The target is a DUF3168 domain-containing protein from Myroides.

Target sequence: MREVSEMLYKYFTSSEVFKKEMEEKLFPIYASEAKEFPFAVYNIGEVPYLTKDARSFPITLSLCYQPESYLSAIDFADKMKELVEEMDNAEWMSSQTVFDDESQYMYVNINFNVIQ

Starting nanobody, numbered sequentially along the chain: EVQLVESGGGVVQPGGSLRLSCAASGFSISDYMMYWYRQAAGIERELIASIITETRITYVDSVKGRFTISRDNSENTMYLQMNSLRAEDTGLYYCTAGPKRGDWDSKDKGLYWGQGTLVTVSS

Co-folded model of the target and the binder:
């Protein structure tokens, strides 16, 4: 769990593509403080019971935007797919865009697995 | 089958007015975030106005006070009322839809770029 979190942070915040869009604004889930858009949050899902020599950690990376920047959000999500596919120990799963009526924010949820 | 068709462009003198229409089919515009973009020659498309929700309507500074975005859900049509037109408002105007609130079908990636409707402001 902790090792995966540290690896994710290092991987994305070292990437020039990520830094150009997000700087170092990658936070664990519950980025509850006012943040300047855009920013990213990640969640490491519950680890399945070990059935093999390796574990699969389901990751949700949420790209957080104001909805007026929808074009920027989808363009960056495509670049993020490339970044995940370049990661040695990751498997792309899906993406989904959500508008949250309560927060009035837009999220692009990027789902992938990390294998360790 | 999702379709957005822009209309209402034309030639107008500076200070004049035009009303653009964006007729939608295949989905209900009331369920979506809706946008107007424009593209001048040699420049990338720029956002000019949006309806995010009924209470969140946004304009870029260059059109505030002159343009009004609206929609008529019964006609499934969005409008852009453009007043006090200036030469720099000349360009192709496009409408598009963002994601559906609370749900996204991965087949519907949003942003459909049709042919647009041309607005020319010249004396």
């Amino acid at each position: 769990m902790r090792e995966v979190s540290e690896m994710l942070y290092k991987y994305f915040t070292s990437s020039e593509v990520f830094k150009k869009e997000m700087e170092e604004k990658l936070f664990p889930i519950y980025a509850s403080e006012a943040k300047e858009f855009p920013f990213a949050v990640y969640n490491i899902g519950e680890v399945p019971y070990l059935t093999k020599d390796a574990r699969s950690f389901p990751i949700t990376l949420s790209l957080c935007y104001q909805p007026e920047s929808y074009l920027s959000a989808i363009d960056f999500a495509d670049k993020m797919k490339e970044l995940v596919e370049e990661m040695d120990n990751a498997e792309w799963m899906s993406s989904q865009t959500v508008f949250d009526d309560e927060s009035q924010y837009m999220y692009v949820n990027i789902n992938f697995n990390v294998i360790q | 089958e999702v379709q957005l068709v822009e209309s209402g462009g034309g030639v107008v003198q500076p200070g004049g007015s035009l009303r653009l229409s964006c007729a939608a089919s295949g989905f209900s515009i009331s369920d979506y975030m809706m946008y107007w973009y424009r593209q001048a020659a040699g420049i990338e498309r720029e956002l000019i106005a949006s309806i995010i929700t009924e209470t969140r309507i946004t304009y870029v500074d260059s059109v505030k006070g002159r343009f009004t975005i609206s929609r008529d859900n019964s006609e499934n049509t969005m409008y852009l009322q453009m007043n006090s037109l200036r030469a720099e408002d000349t360009g192709l105007y496009y409408c598009t839809a963002g994601p559906k609130r609370g749900d996204w079908d991965s087949k519907d990636k949003g942003l459909y770029w049709g042919q647009g409707t041309l607005v020319t402001v010249s004396s």

All structures and binding changes described here are computational predictions rather than experimental observations.

Trial 1 makes the binder replacements Y35I and R56G, and predicted affinity falls sharply. In the starting design, Y35 (CDR1) hydrogen-bonds to the backbone of target P67, and R56 (CDR2) forms a salt bridge with target E68. Neither new side chain can make these bonds, a plausible cause, although the variant cannot be placed reliably on the target.

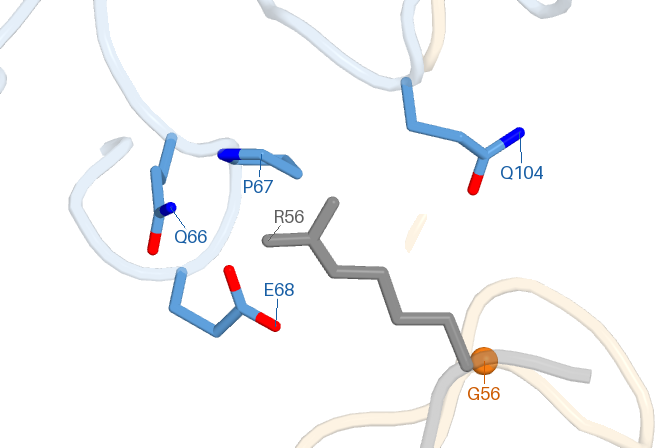
R56G overlaid on the earlier pose near target Q66, P67, E68 and Q104, with the old side chain gray, the new residue orange and target residues blue. The close-ups each come from a single predicted structure, whose polar contacts are dashed; the description keeps to bonds found in a majority of the models.

Trial 2 introduces I52L and T53R in CDR2, with a large decrease in predicted affinity. Both original residues rest against target F99, and I52 also meets target P67 and E68. The variant's pose is uncertain, but a reshaped or much longer side chain may fit poorly here.

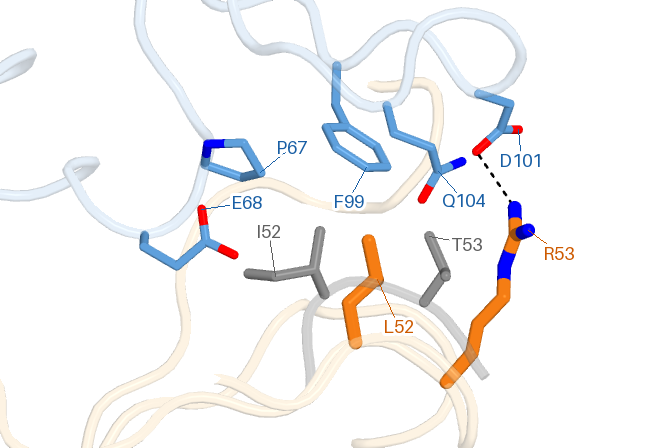
I52L and T53R beside target P67, E68 and F99.

In trial 3, M33F raises predicted affinity. The CDR1 methionine touches target P67 and F99; phenylalanine keeps both and adds target Y70, suggesting that a ring better fills this hydrophobic patch. Binder K100 also gains a backbone hydrogen bond with target F99. This variant becomes the working design.

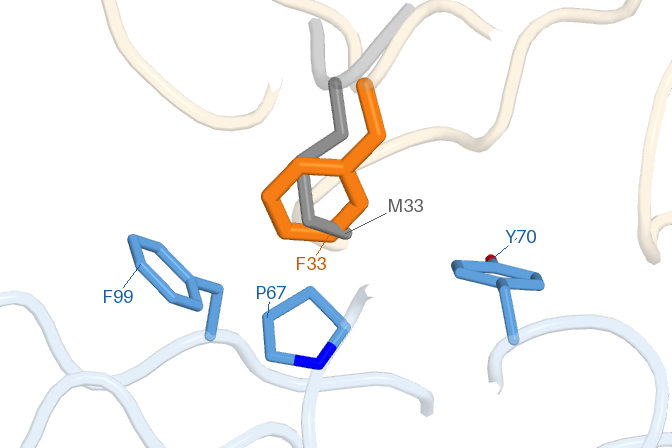
M33F among target P67, Y70 and F99.

Trial 4 combines F33M, T58S and W104F, leaving predicted affinity about level. Methionine loses target P67, and serine only grazes target E68. In the working design, W104 (CDR3) lies between target helix residues A77 and D78 and the strand carrying S95. Phenylalanine occupies much the same site, so a smaller ring seems tolerable. None of the replacements is kept.

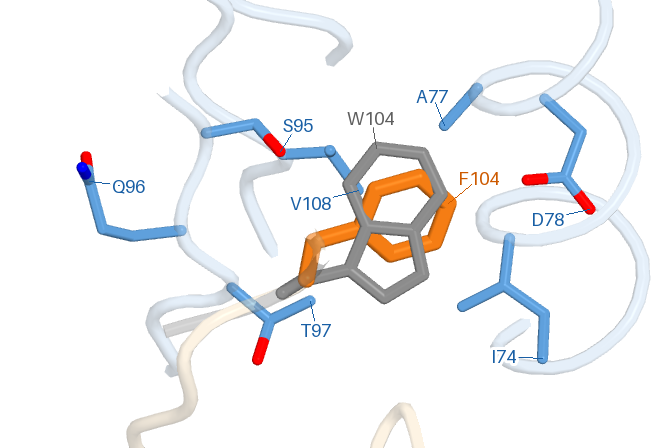
W104F near target I74, A77, D78 and S95.

With S50E, I52F and P99G in trial 5, predicted affinity falls steeply. Binder S50 and I52 lie beside target E68, and the P99 backbone bonds to target Y70. No dependable pose emerges; charge repulsion, crowding and a looser CDR3 are all possible causes.

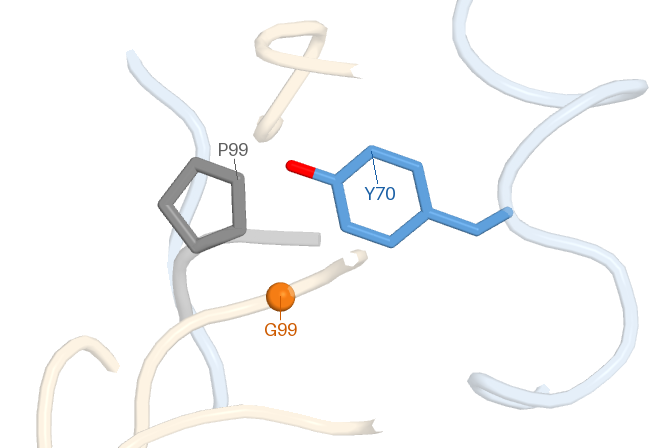
P99G overlaid on the earlier pose beside target Y70.

Trial 6 makes R101Y and L111I in CDR3, and predicted affinity increases. Where arginine only brushes the target strand, tyrosine packs against its V98 and F99 and hydrogen-bonds to the F99 backbone. Isoleucine retains target Y70 but loses L71 and I74. The contacts point toward the tyrosine, though its effect is not isolated. Both replacements are carried forward.

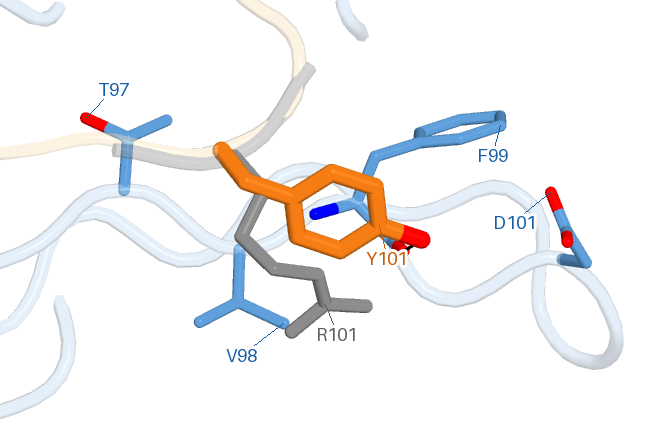
R101Y alongside target T97, V98, F99 and D101.

Trial 7 brings together T53A, R56W and T58P, and predicted affinity decreases greatly. Alanine loses target F99, while proline still touches target E68. Tryptophan stays against target P67 but gives up arginine's salt bridge to E68 and hydrogen bonds to Q66 and Q104. Packing alone may be a poor substitute for this polar network.

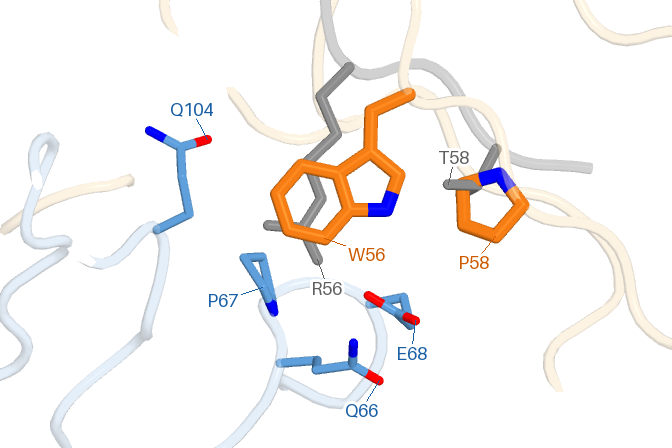
R56W and T58P near target Q66, P67, E68 and Q104.

In trial 8, R56L and T58K also cause a steep fall in predicted affinity. Both original residues contact target E68. Leucine cannot form the salt bridge, and a nearby lysine apparently does not compensate, though the new contacts cannot be assigned.

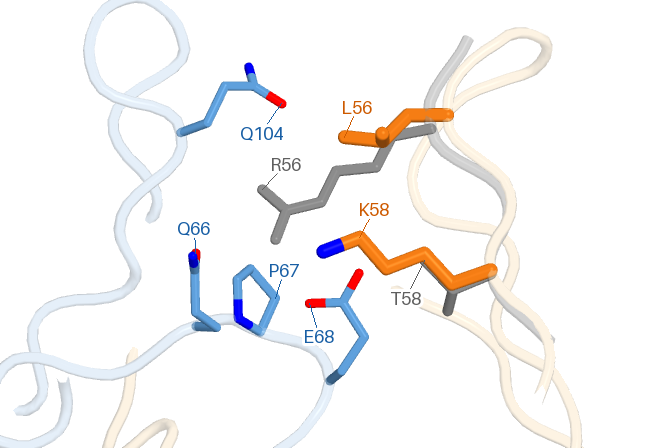
R56L and T58K overlaid on the earlier pose near target Q66, P67, E68 and Q104.

Trial 9 tests I52L, K100V and K109V; predicted affinity falls far below that of the working design. Binder I52 and K100 lie against target F99, and binder K109 pairs with target D78. Losing that charge pair may matter, but the pose is unresolved, and I52L also accompanies the decrease in trial 2.

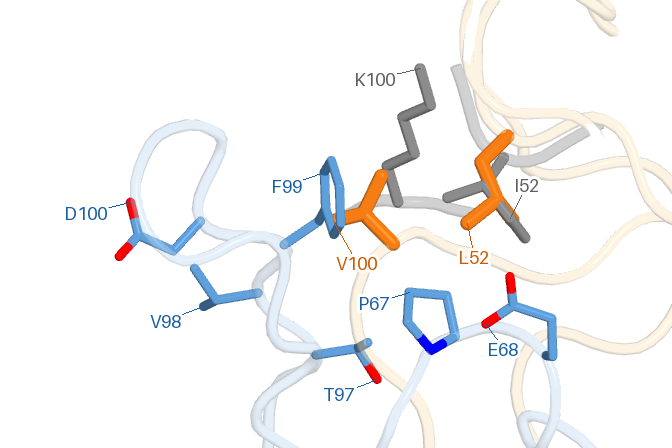
I52L and K100V overlaid on the earlier pose near target P67, E68 and F99.

For F33I and D105E in trial 10, predicted affinity decreases sharply. Isoleucine keeps target F99 but loses P67, Y70 and M106. In CDR3, glutamate loses aspartate's salt bridge to target K81 and its contact with target W92. Either loss could contribute.

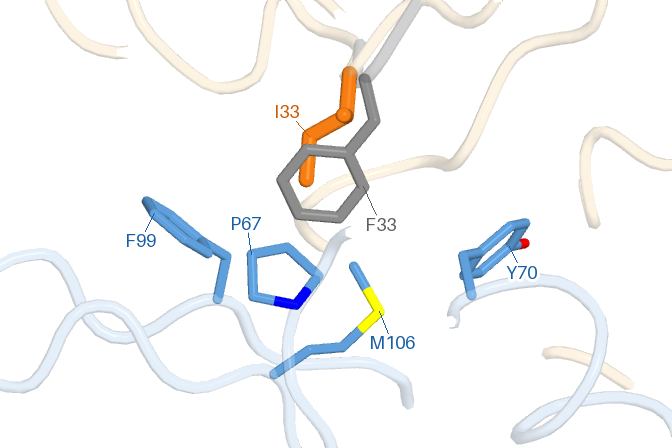
F33I among target P67, Y70, F99 and M106.

Trial 11 makes G102P alone, and predicted affinity falls. The CDR3 glycine forms a backbone hydrogen bond with target T97, whereas proline, lacking an amide hydrogen, merely rests against it. The backbone bond between binder K100 and target F99 also disappears, suggesting disrupted pairing with the target strand.

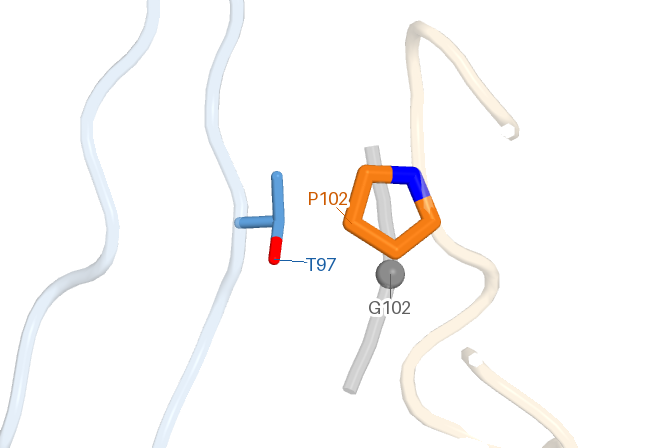
G102P beside target T97.

Trial 12 pairs F33H with T53I, giving a large fall in predicted affinity. Both original side chains touch target F99. Histidine may be too polar for this patch, or isoleucine too bulky, but there is no trustworthy pose to distinguish these explanations.

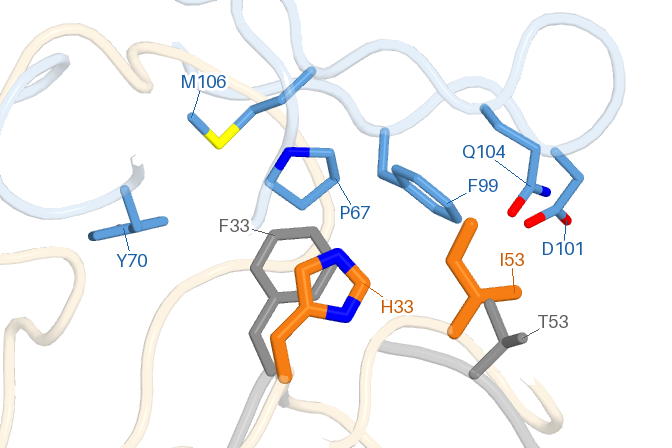
F33H and T53I overlaid on the earlier pose near target P67, Y70, F99 and M106.

With G98A, Y101S and G102A in trial 13, predicted affinity is essentially unchanged. Binder A98 packs against target Y70, and A102 preserves the backbone bond to target T97. Serine gives up tyrosine's packing on the strand, perhaps offset by new hydrogen bonds elsewhere. The working design stays as it is.

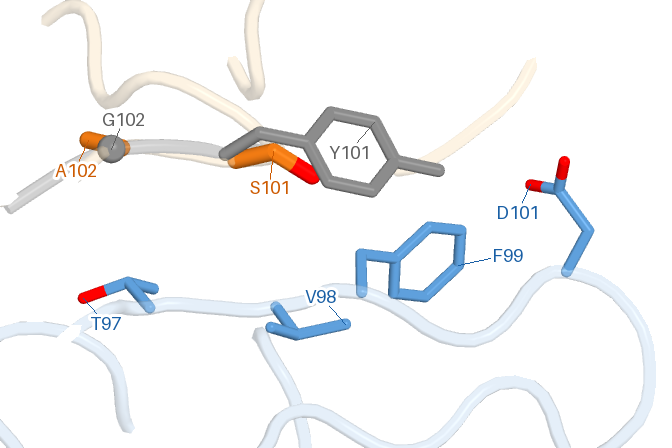
Y101S and G102A alongside target T97, V98, F99 and D101.

Trial 14 combines G102A with I111D, and predicted affinity again holds steady. Alanine maintains the bond to target T97, while binder position 111 shifts from target Y70 to I74 and seems to tolerate a charge. This variant is not adopted.

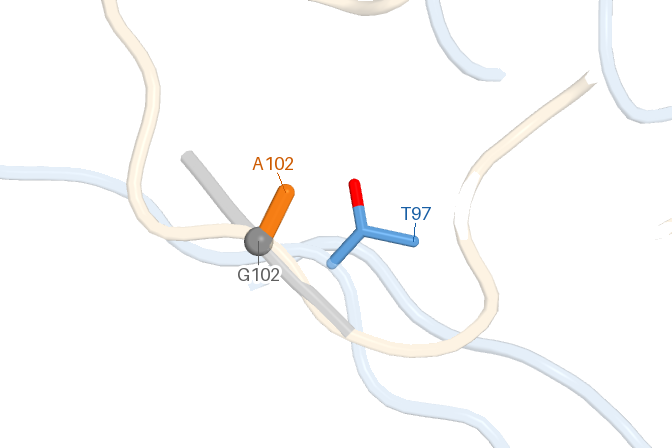
G102A beside target T97.

In trial 15, F33R decreases predicted affinity greatly. Phenylalanine sits among target P67, Y70, F99 and M106. The variant has no reliable placement, but burying a charge among these largely nonpolar residues is probably costly.

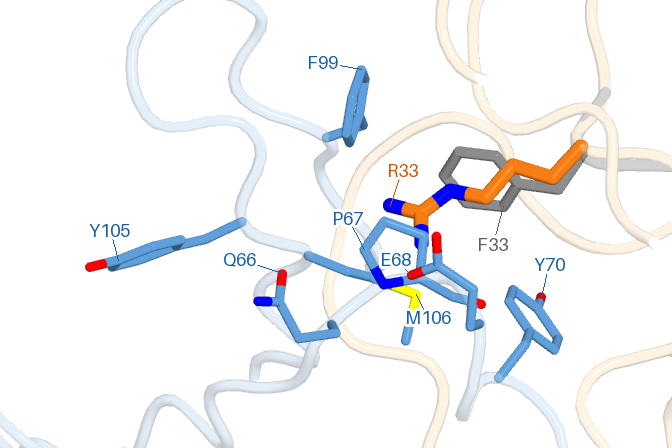
F33R overlaid on the earlier pose near target P67, Y70, F99 and M106.

Trial 16 introduces P99A, G102A and D105N in CDR3, and predicted affinity rises. Binder A99 gains a backbone hydrogen bond to target Y70, and A102 keeps the bond to target T97. The aspartate pairs with target K81 but lies near the like-charged D78; asparagine instead hydrogen-bonds to the target backbone at M93 and S95. Less repulsion and further bonding along the strand may help, though no replacement can be credited alone. All three enter the working design.

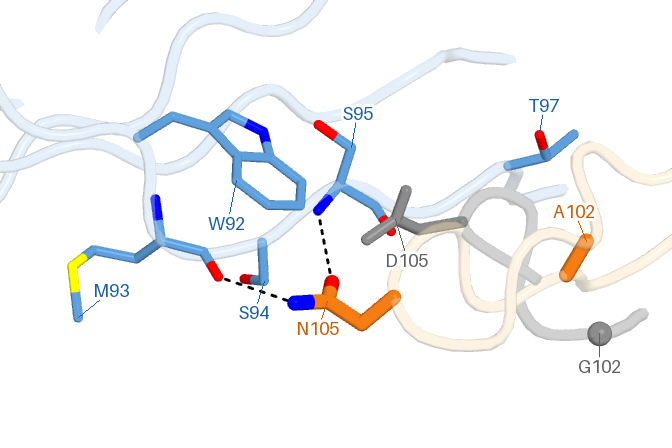
D105N and G102A near target W92, M93, S94, S95 and T97, with the old binder overlaid on the new pose.

Trial 17 makes G98P, and predicted affinity falls steeply. Proline presses against target Y70, which glycine scarcely reaches, but binder A99 loses its bond to that residue and binder N105 its bond to target S95. Since alanine is tolerated here in trial 13, proline's backbone constraint is the likely problem.

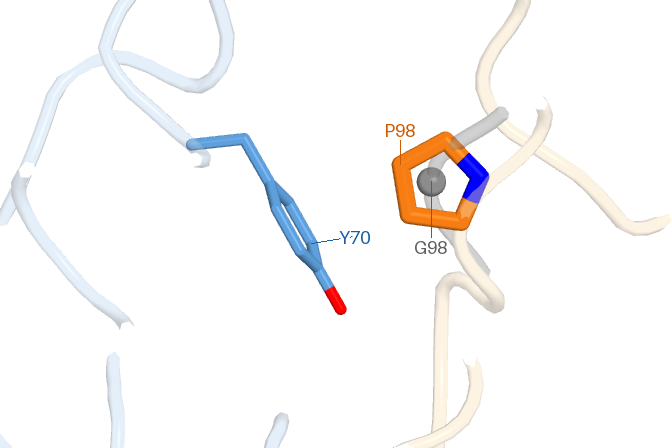
G98P beside target Y70.

The best design in the series comes from trial 16 and carries M33F, P99A, R101Y, G102A, D105N and L111I. Its predicted affinity is far higher than that of the start, and its interface is modelled with confidence.

Final sequence: EVQLVESGGGVVQPGGSLRLSCAASGFSISDYFMYWYRQAAGIERELIASIITETRITYVDSVKGRFTISRDNSENTMYLQMNSLRAEDTGLYYCTAGAKYADWNSKDKGIYWGQGTLVTVSS

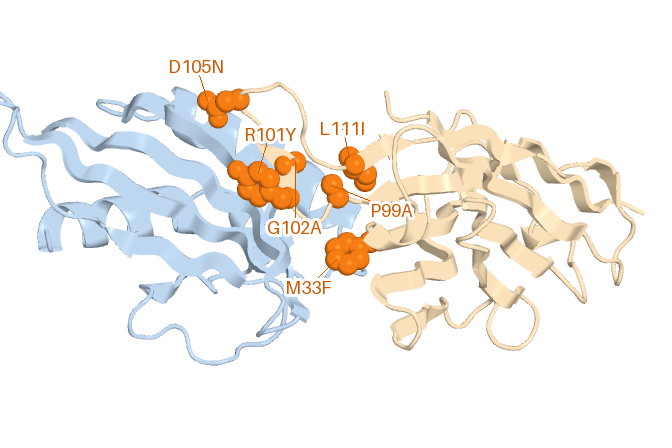
The final complex, with the target pale blue, the binder pale orange and side chains that differ from the start as orange spheres.

Against this target, the predictions favor phenylalanine at binder position 33, covering target P67, Y70 and F99. They also favor retaining binder Y35, I52 and R56 around target P67 and E68, with arginine supplying the salt bridge, and the small T53 nearby, although these positions are varied only in combinations.

In CDR3, the favored arrangement pairs the backbone of binder residues 100, 102 and 104 with target F99, T97 and S95. It places glycine or alanine at 102, an aromatic ring at 104, a neutral amide at 105 and lysine at 109, opposite target D78. Binder positions 101 and 111 appear more permissive. The predictions argue against arginine at 33, proline at 98 or 102, and combinations that remove the positive charge at 56 or 109.